Changing a minibinder's side chains against a thioesterase domain

The target is a thioesterase domain-containing protein from Pseudomonadota.

Target sequence: MKFADLLTSCRASGDLGPMVQSIPYANFLDLRIDIKGDEFTCILPFEKKLIGNPVLPALHGGATGGFLECAGLFYLLWKMDTKTLPKTIDFNIDYLRTGQPRDTFANVVMVKLGRRVANLRIEAWQSSPDKPIALGHCNFMLDA

Starting binder sequence: MEKYKEILQKLLKEEGLPDWKVLEVSFKDGIITIRVKNVKTGEKVRANVKVPDDSEENVMNAISIVIVFLLIQKDHN

Modelled complex:
């Protein structure tokens, strides 16, 4: 199935789950999307199986960063009427607190929407959104 | 830091991303900067990761982020 066809299907159903499953890295992390009205939350479930996977040690080291990026991408796919996956131009990360062995949540704020570029702030947290464990500031290139 | 450019370039080839060339892996003022360019499309990606030092763990984590980023794009182009 082409990505554009999958995106159209997900928008018709209102469920981004199939879209998440179509991206190997997001599916590997078992990412979930929770949308309640205008509130978008991306969820990284805690799974111990990732600790013992020697094939992906480099990806485990980047999991928080990958999670932040995916949250931004899925937010744009939900929020904007794009036809393709947005492309990241730059990505800035601050690690604020050590992550604990529990689920991680990300919220996304559109800082600025230009004609071809979206600027997002992404905040990852575990116990409280007031105490984020990581922050991302990203610029994404949108469809024409 | 030159060794990390070579490491990243090798990992890009191994991960099926041979069209991406490493332009920079550097550490300055507490920030690891990685820049890559797709030699066929001209597309560029920059990652900046704030870290306390340029330990191997910190640099390899930043490298992992860039690799994940390009793999996501590859699967949907």
């Amino acid at each position: 199935m082409k990505f554009a066809d999958l995106l159209t299907s997900c928008r018709a159903s209102g469920d981004l789950g199939p879209m998440v499953q179509s991206i190997p890295y997001a599916n590997f992390l078992d990412l979930r999307i929770d949308i309640k009205g205008d509130e978008f939350t991306c969820i990284l479930p805690f799974e111990k199986k990732l600790i013992g996977n020697p094939v992906l040690p480099a990806l485990h080291g980047g999991a928080t960063g990958g999670f932040l990026e995916c949250a931004g991408l899925f937010y744009l796919l939900w929020k904007m009427d794009t036809k393709t996956l947005p492309k990241t131009i730059d990505f800035n990360i601050d690690y604020l607190r050590t992550g604990q062995p529990r689920d991680t949540f990300a919220n996304v704020v559109m800082v600025k929407l230009g004609r071809r570029v979206a600027n997002l702030r992404i905040e990852a947290w575990q116990s409280s959104p007031d105490k984020p464990i990581a922050l991302g500031h990203c610029n994404f290139m949108l469809d024409a | 830091m030159e060794k990390y450019k070579e490491i990243l370039q090798k990992l890009l080839k191994e991960e099926g991303l041979p069209d991406w060339k490493v332009l920079e892996v550097s550490f300055k003022d507490g920030i690891i900067t990685i820049r890559v360019k797709n030699v066929k499309t001209g597309e560029k990606v920059r990652a900046n990761v704030k870290v306390p030092d340029d330990s191997e763990e910190n640099v390899m984590n930043a490298i992992s982020i860039v690799i994940v980023f390009l793999l996501i794009q590859k699967d949907h182009n």

All structures here, and all verdicts on whether binding rises, falls or holds, are computed rather than measured.

Problem: The template, meaning the best design so far, is initially the starting binder. R46, in its third strand, forms backbone hydrogen bonds with target I89 and F91 and a salt bridge with D90. S64, in its second helix, hydrogen-bonds to target A58's backbone. Is R46Y+S64V a good or bad idea for binding?

Solution: A bad idea; predicted binding drops sharply. Y46 loses the salt bridge and the I89 bond, while V64 leaves A58 for target L56. The lost polar contacts probably matter, though neither change is tested alone.

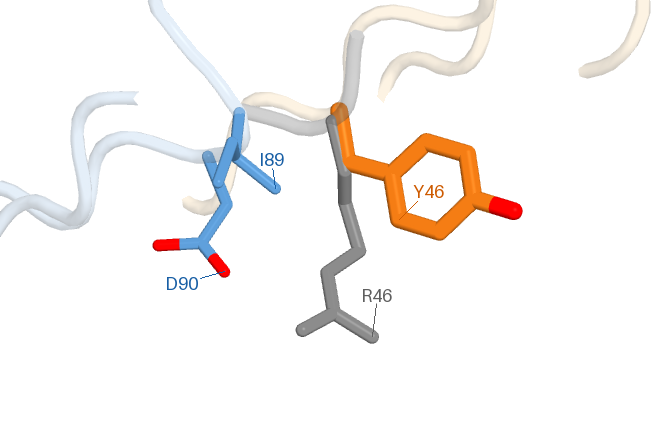
R46Y, with the old side chain gray, the new one orange, and target I89 and D90 blue. In every panel, a dashed line is a polar contact in that particular model; only those that persist from model to model count as bonds in the text.

Problem: Binder A47, in the third strand, only grazes target F91. What happens to binding with A47V?

Solution: It is predicted to improve greatly, and this variant becomes the template. V47 still only grazes F91, but binder F69 gains contact with target G65, and binder Q73 hydrogen-bonds to target P86's backbone. Valine favors strands, so it may steady the one that pairs with the target.

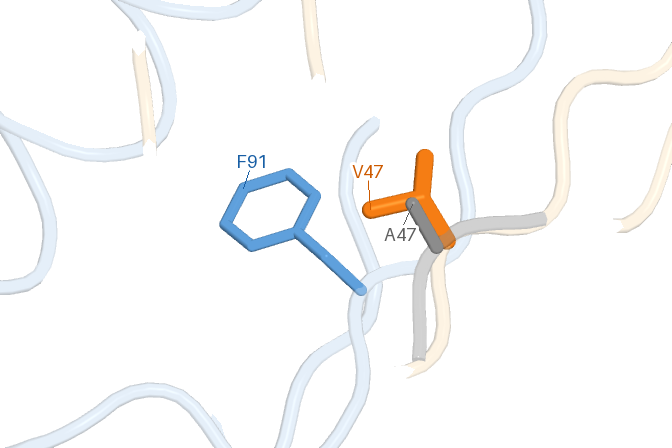
A47V beside target F91.

Problem: In the binder's second helix, I67 has no lasting target contact, while F69 rests against target G65, E69, T88 and F91. What is I67L+F69Y likely to do to binding?

Solution: It is expected to diminish it greatly. Y69 hydrogen-bonds to T88's backbone but loses its other partners. Accommodating the hydroxyl may displace the ring, although I67L could also contribute.

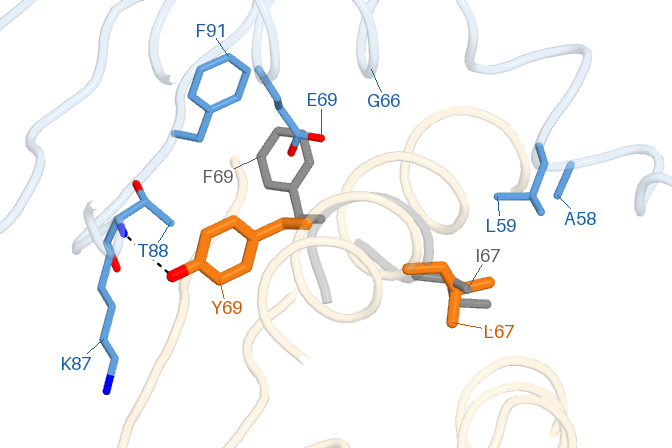
I67L+F69Y, with target residues including E69, T88 and F91.

Problem: Binder V47 brushes target F91, and binder I65, in the second helix, lies against target G65 and I93. Assess whether V47A+I65V damages binding.

Solution: It does; modelled binding suffers badly. V65 keeps both partners and adds target G62, while binder F69 loses target G65. Undoing the helpful valine at 47 is a plausible cause, leaving the effect of I65V uncertain.

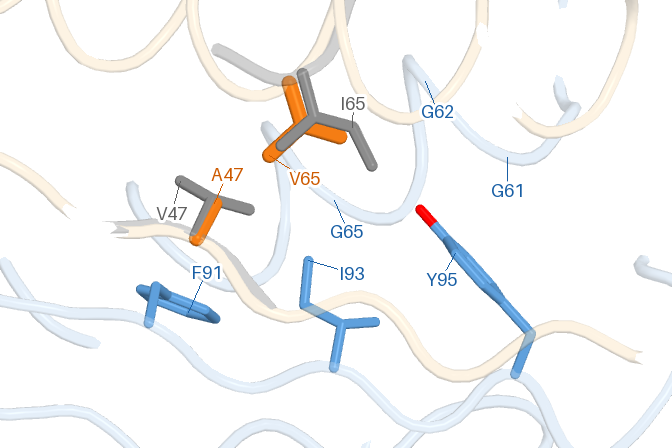
V47A+I65V, with target residues including G62, G65, F91 and I93.

Problem: Binder S64 now sits against target A58 and G61. Is S64R a good or bad idea?

Solution: Neither, really. Predicted binding holds steady, and the template keeps serine. R64 only skims target A58 and G62, and binder V68 loses G62, suggesting that close packing here matters little.

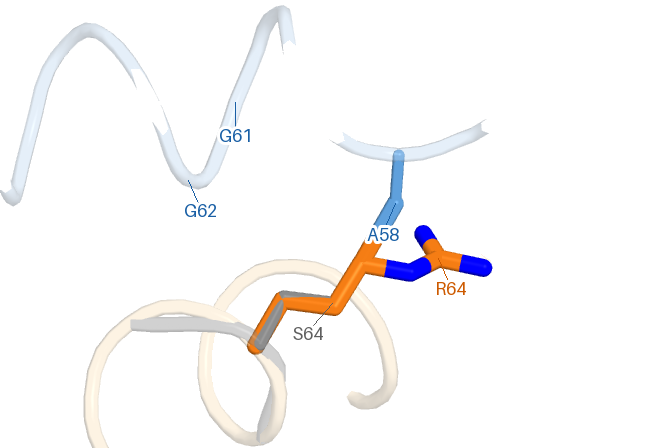
S64R near target A58, G61 and G62.

Problem: Binder V47 lightly touches target F91, while binder V68, in the second helix, contacts target Y25, L59 and G62. What happens if we go with V47A+V68I?

Solution: Computed binding gets much weaker. I68 retains only Y25, and binder Q73 loses its bond to target P86. A47 does settle against F91, but that contact evidently cannot rescue the variant. Losing V47 may again be responsible.

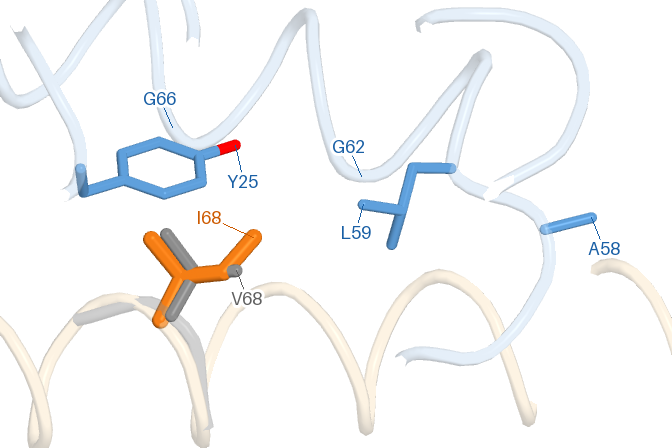
V68I, with target residues including Y25, L59 and G62.

Problem: In the binder's second helix, N61 scarcely reaches target G61, and L71 just brushes target L59. What is N61L+L71K likely to do to binding?

Solution: It is predicted to enhance it, and both changes enter the template. L61 nestles against target G61 and Y95, while K71 makes no lasting target contact. Binder K50 gains a salt bridge with target D94, though some helix contacts lapse. Leucine against an aromatic ring is a plausible gain, but lysine may also suit a position away from the target, so the credit cannot be divided.

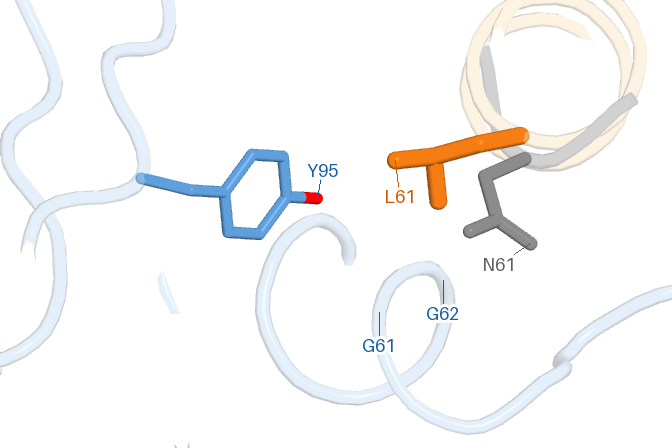
N61L near target G61, G62 and Y95.

Problem: Binder R46 pairs its backbone with target I89 and F91 and leans on D90. Binder I65 now contacts target I93 and Y95. Assess whether R46Q+I65M damages binding.

Solution: It does; predicted binding suffers heavily. Q46 keeps the backbone bonds but loses D90, while M65 keeps its partners and adds target G65. Removing a positive charge beside aspartate may hurt, as may replacing isoleucine with the more flexible methionine.

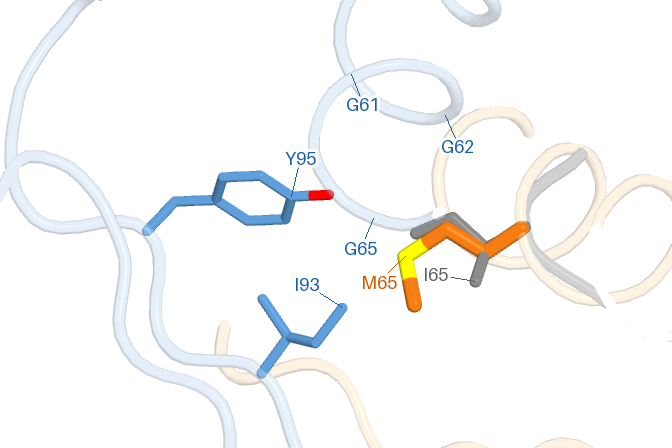
I65M, with target residues including G65, I93 and Y95.

Problem: H76, in the binder's C-terminal loop, touches target F3, I23 and L85. Is H76L a good or bad idea?

Solution: A bad idea; modelled binding drops. L76 trades F3 for target L73, and binder Q73 loses its bond to target P86. Although these surroundings are hydrophobic, histidine's flat ring may fit against F3 better than leucine does.

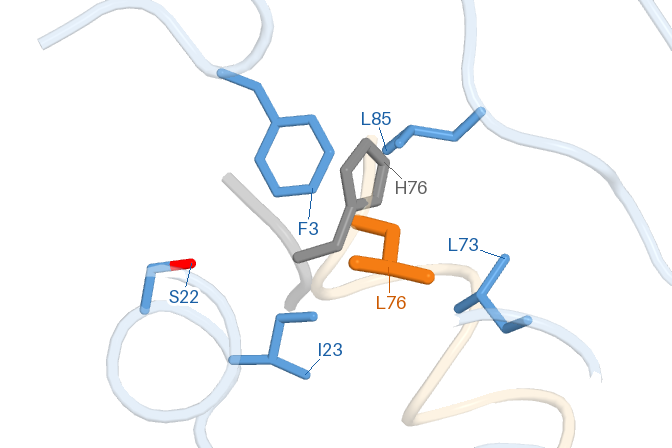
H76L, with target residues including F3, I23, L73 and L85.

Problem: Binder F69 now rests on target E69 and F91. What happens to binding with F69L?

Solution: It is computed to get weaker. L69 keeps both partners, while binder I65 shifts from target I93 to F91 and binder V49 picks up I93. The smaller leucine probably fills the space less completely than a ring.

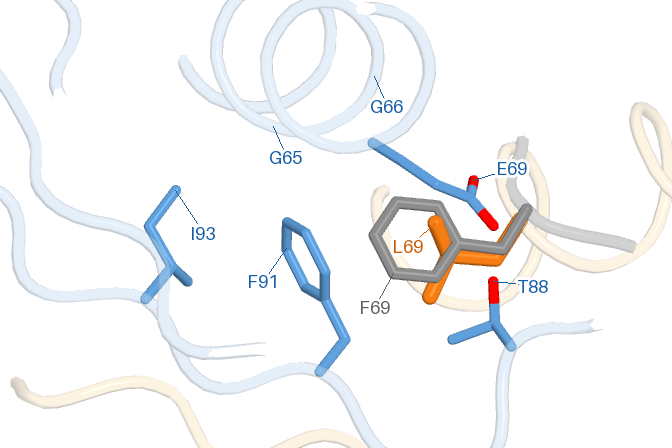
F69L, with target residues including E69, F91 and I93.

Problem: Binder I72, in the second helix, lies against target Y25. What is I72E likely to do to binding?

Solution: It is expected to diminish it severely. E72 loses the Y25 contact and sits close to target E69, and binder Q73's bond to target P86 disappears. Repulsion between the carboxylates probably compounds the loss of hydrophobic packing.

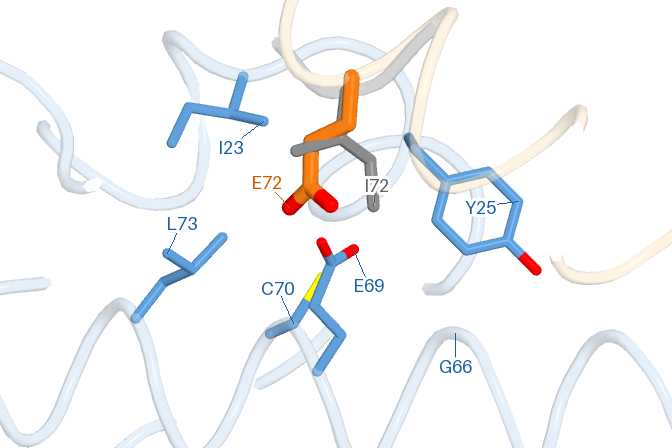
I72E, with target residues including Y25 and E69.

Problem: Binder V47 still makes only glancing contact with target F91. Assess whether V47A alone damages binding.

Solution: It does; predicted binding suffers greatly. A47 grazes F91 too, so the contacts do not explain the result. Valine may support the binder's own fold, and its removal could be enough to account for the earlier losses involving V47A.

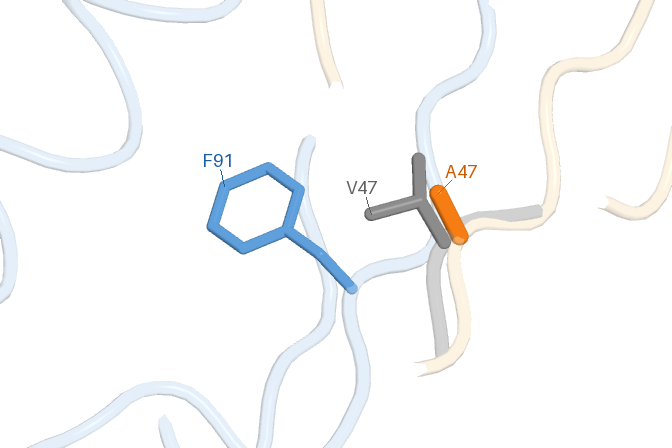
V47A beside target F91.

Problem: I7, in the binder's first helix, has no persistent target contact. V45, in its third strand, skims target T88 and I89. Is I7K+V45L a good or bad idea?

Solution: Neither, really. Computed binding stays about level, and neither change is kept. L45 sits more firmly on T88, and K7 makes no steady contact. A closer touch need not bring a better design.

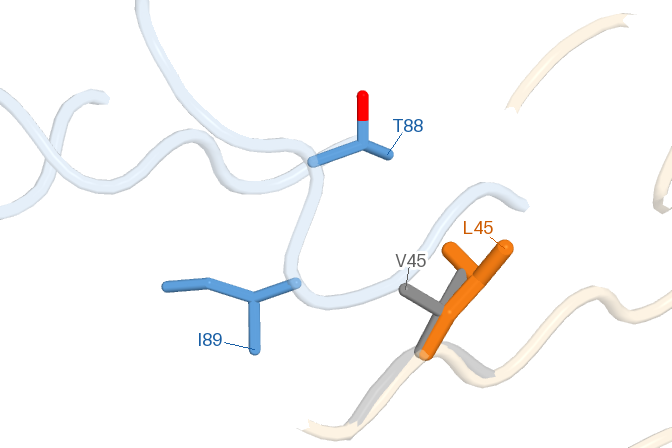
V45L beside target T88 and I89.

Problem: Binder R46 touches target D90 and forms backbone bonds with I89 and F91, while binder I65 meets target I93 and Y95. What happens if we go with R46S+I65A?

Solution: Modelled binding gets far weaker. S46 preserves those contacts but carries no charge, and A65 hardly reaches target G62 and I93. Lost attraction to D90, lost hydrophobic bulk or both may be responsible.

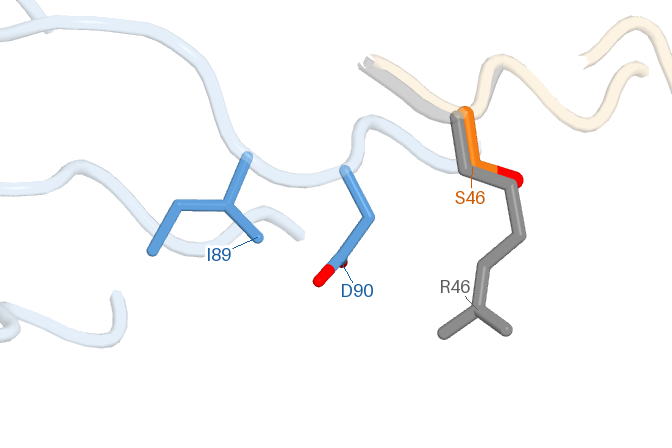
R46S beside target I89 and D90.

Problem: The ring of binder F69 lies against target E69 and F91. What is F69H likely to do to binding?

Solution: It is predicted to diminish it sharply. H69 hydrogen-bonds to target E69 and touches T88, but loses F91. The new bond probably cannot repay the cost of taking a polar ring out of water and giving up aromatic packing.

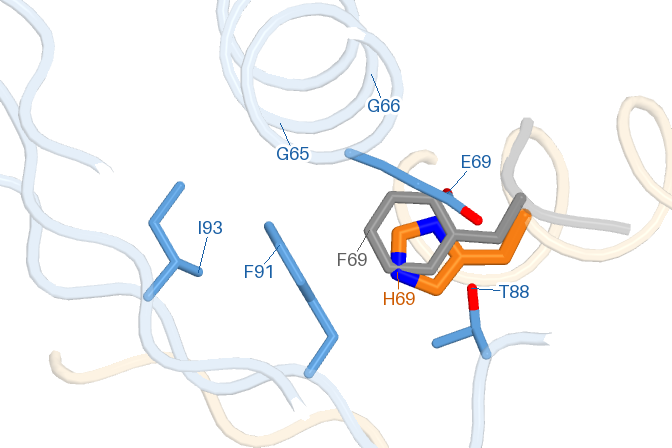
F69H, with target residues including E69, T88 and F91.

Problem: Binder V45 makes only faint contact with target T88 and I89. Assess whether V45A damages binding.

Solution: It does; computed binding suffers badly. A45 skims the same residues, so its own contacts explain little, though binder Q73 loses its bond to target P86. Since the variant with leucine here is tolerated, hydrophobic bulk may be what holds this part of the binder in shape.

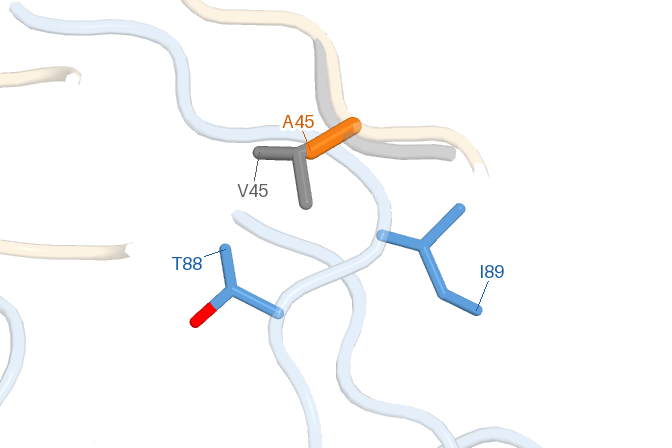
V45A beside target T88 and I89.

Problem: Binder F69 contacts target E69 and F91, while N77, at the binder's C terminus, has no steady partner on the target. Is F69Y+N77Q a good or bad idea?

Solution: A bad idea; predicted binding drops steeply. Y69 again bonds to target T88's backbone and loses F91, and binder K50 loses its salt bridge with target D94. Q77 gains no contact. Tyrosine is the likelier cause, since both variants carrying it fare poorly, though neither isolates it.

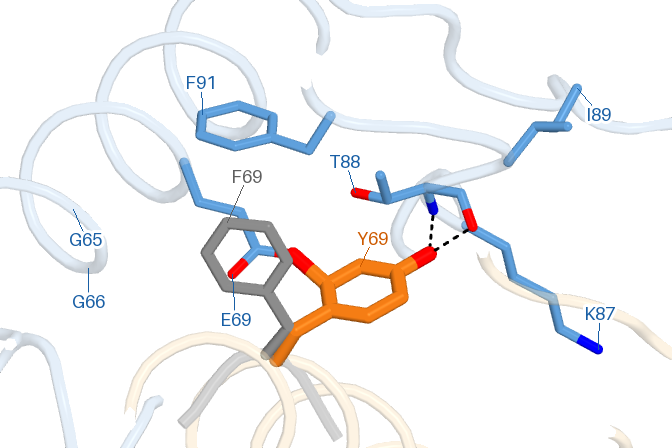
F69Y, with target residues including E69, T88 and F91.

Problem: Binder I67 lacks a stable target contact, and its neighbor V68 rests on target Y25. What happens to binding with I67V+V68M?

Solution: It is expected to get weaker. M68 keeps Y25 and adds target G66, while V67 gains no partner. The contacts offer no clear explanation; methionine's flexibility or looser packing within the binder could play a part.

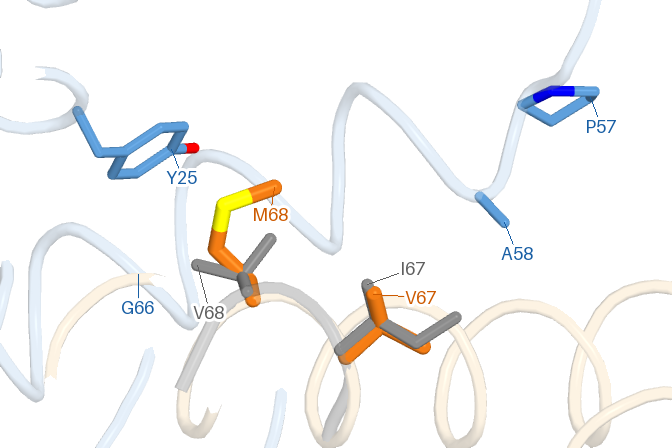
I67V+V68M, with target residues including Y25 and G66.

The best design overall carries A47V+N61L+L71K and is predicted to bind far better than the starting binder.

Final sequence: MEKYKEILQKLLKEEGLPDWKVLEVSFKDGIITIRVKNVKTGEKVRVNVKVPDDSEENVMLAISIVIVFLKIQKDHN

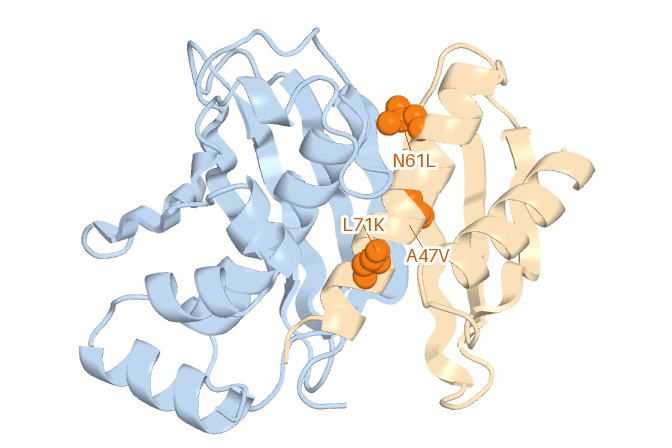
The final complex, with the target pale blue, the binder pale orange and the side chains from A47V+N61L+L71K as orange spheres.

The predictions favor a binder that meets this target with a strand and a helix. In the strand, binder R46, N48 and K50 pair their backbones with target I89, F91 and I93, placing positive side chains beside target D90 and D94. Every variant replacing R46 fares much worse, though each carries another change. Valine at binder position 47 and valine or leucine at 45 are strongly preferred to alanine, even though the valines hardly touch the target.

Along the helix, the predictions favor hydrophobic side chains: binder L61 and I65 against target Y95, binder F69 against target F91, and binder V68 and I72 against target Y25. The evidence is cleanest for F69 and I72, which are tested alone, whereas L61 arrives together with K71. Beyond the helix, binder H76 is preferred to leucine. The changes to avoid are alanine at 45 or 47, a smaller or more polar side chain at 69 even when it gains a hydrogen bond, and a negative charge at 72 beside target E69.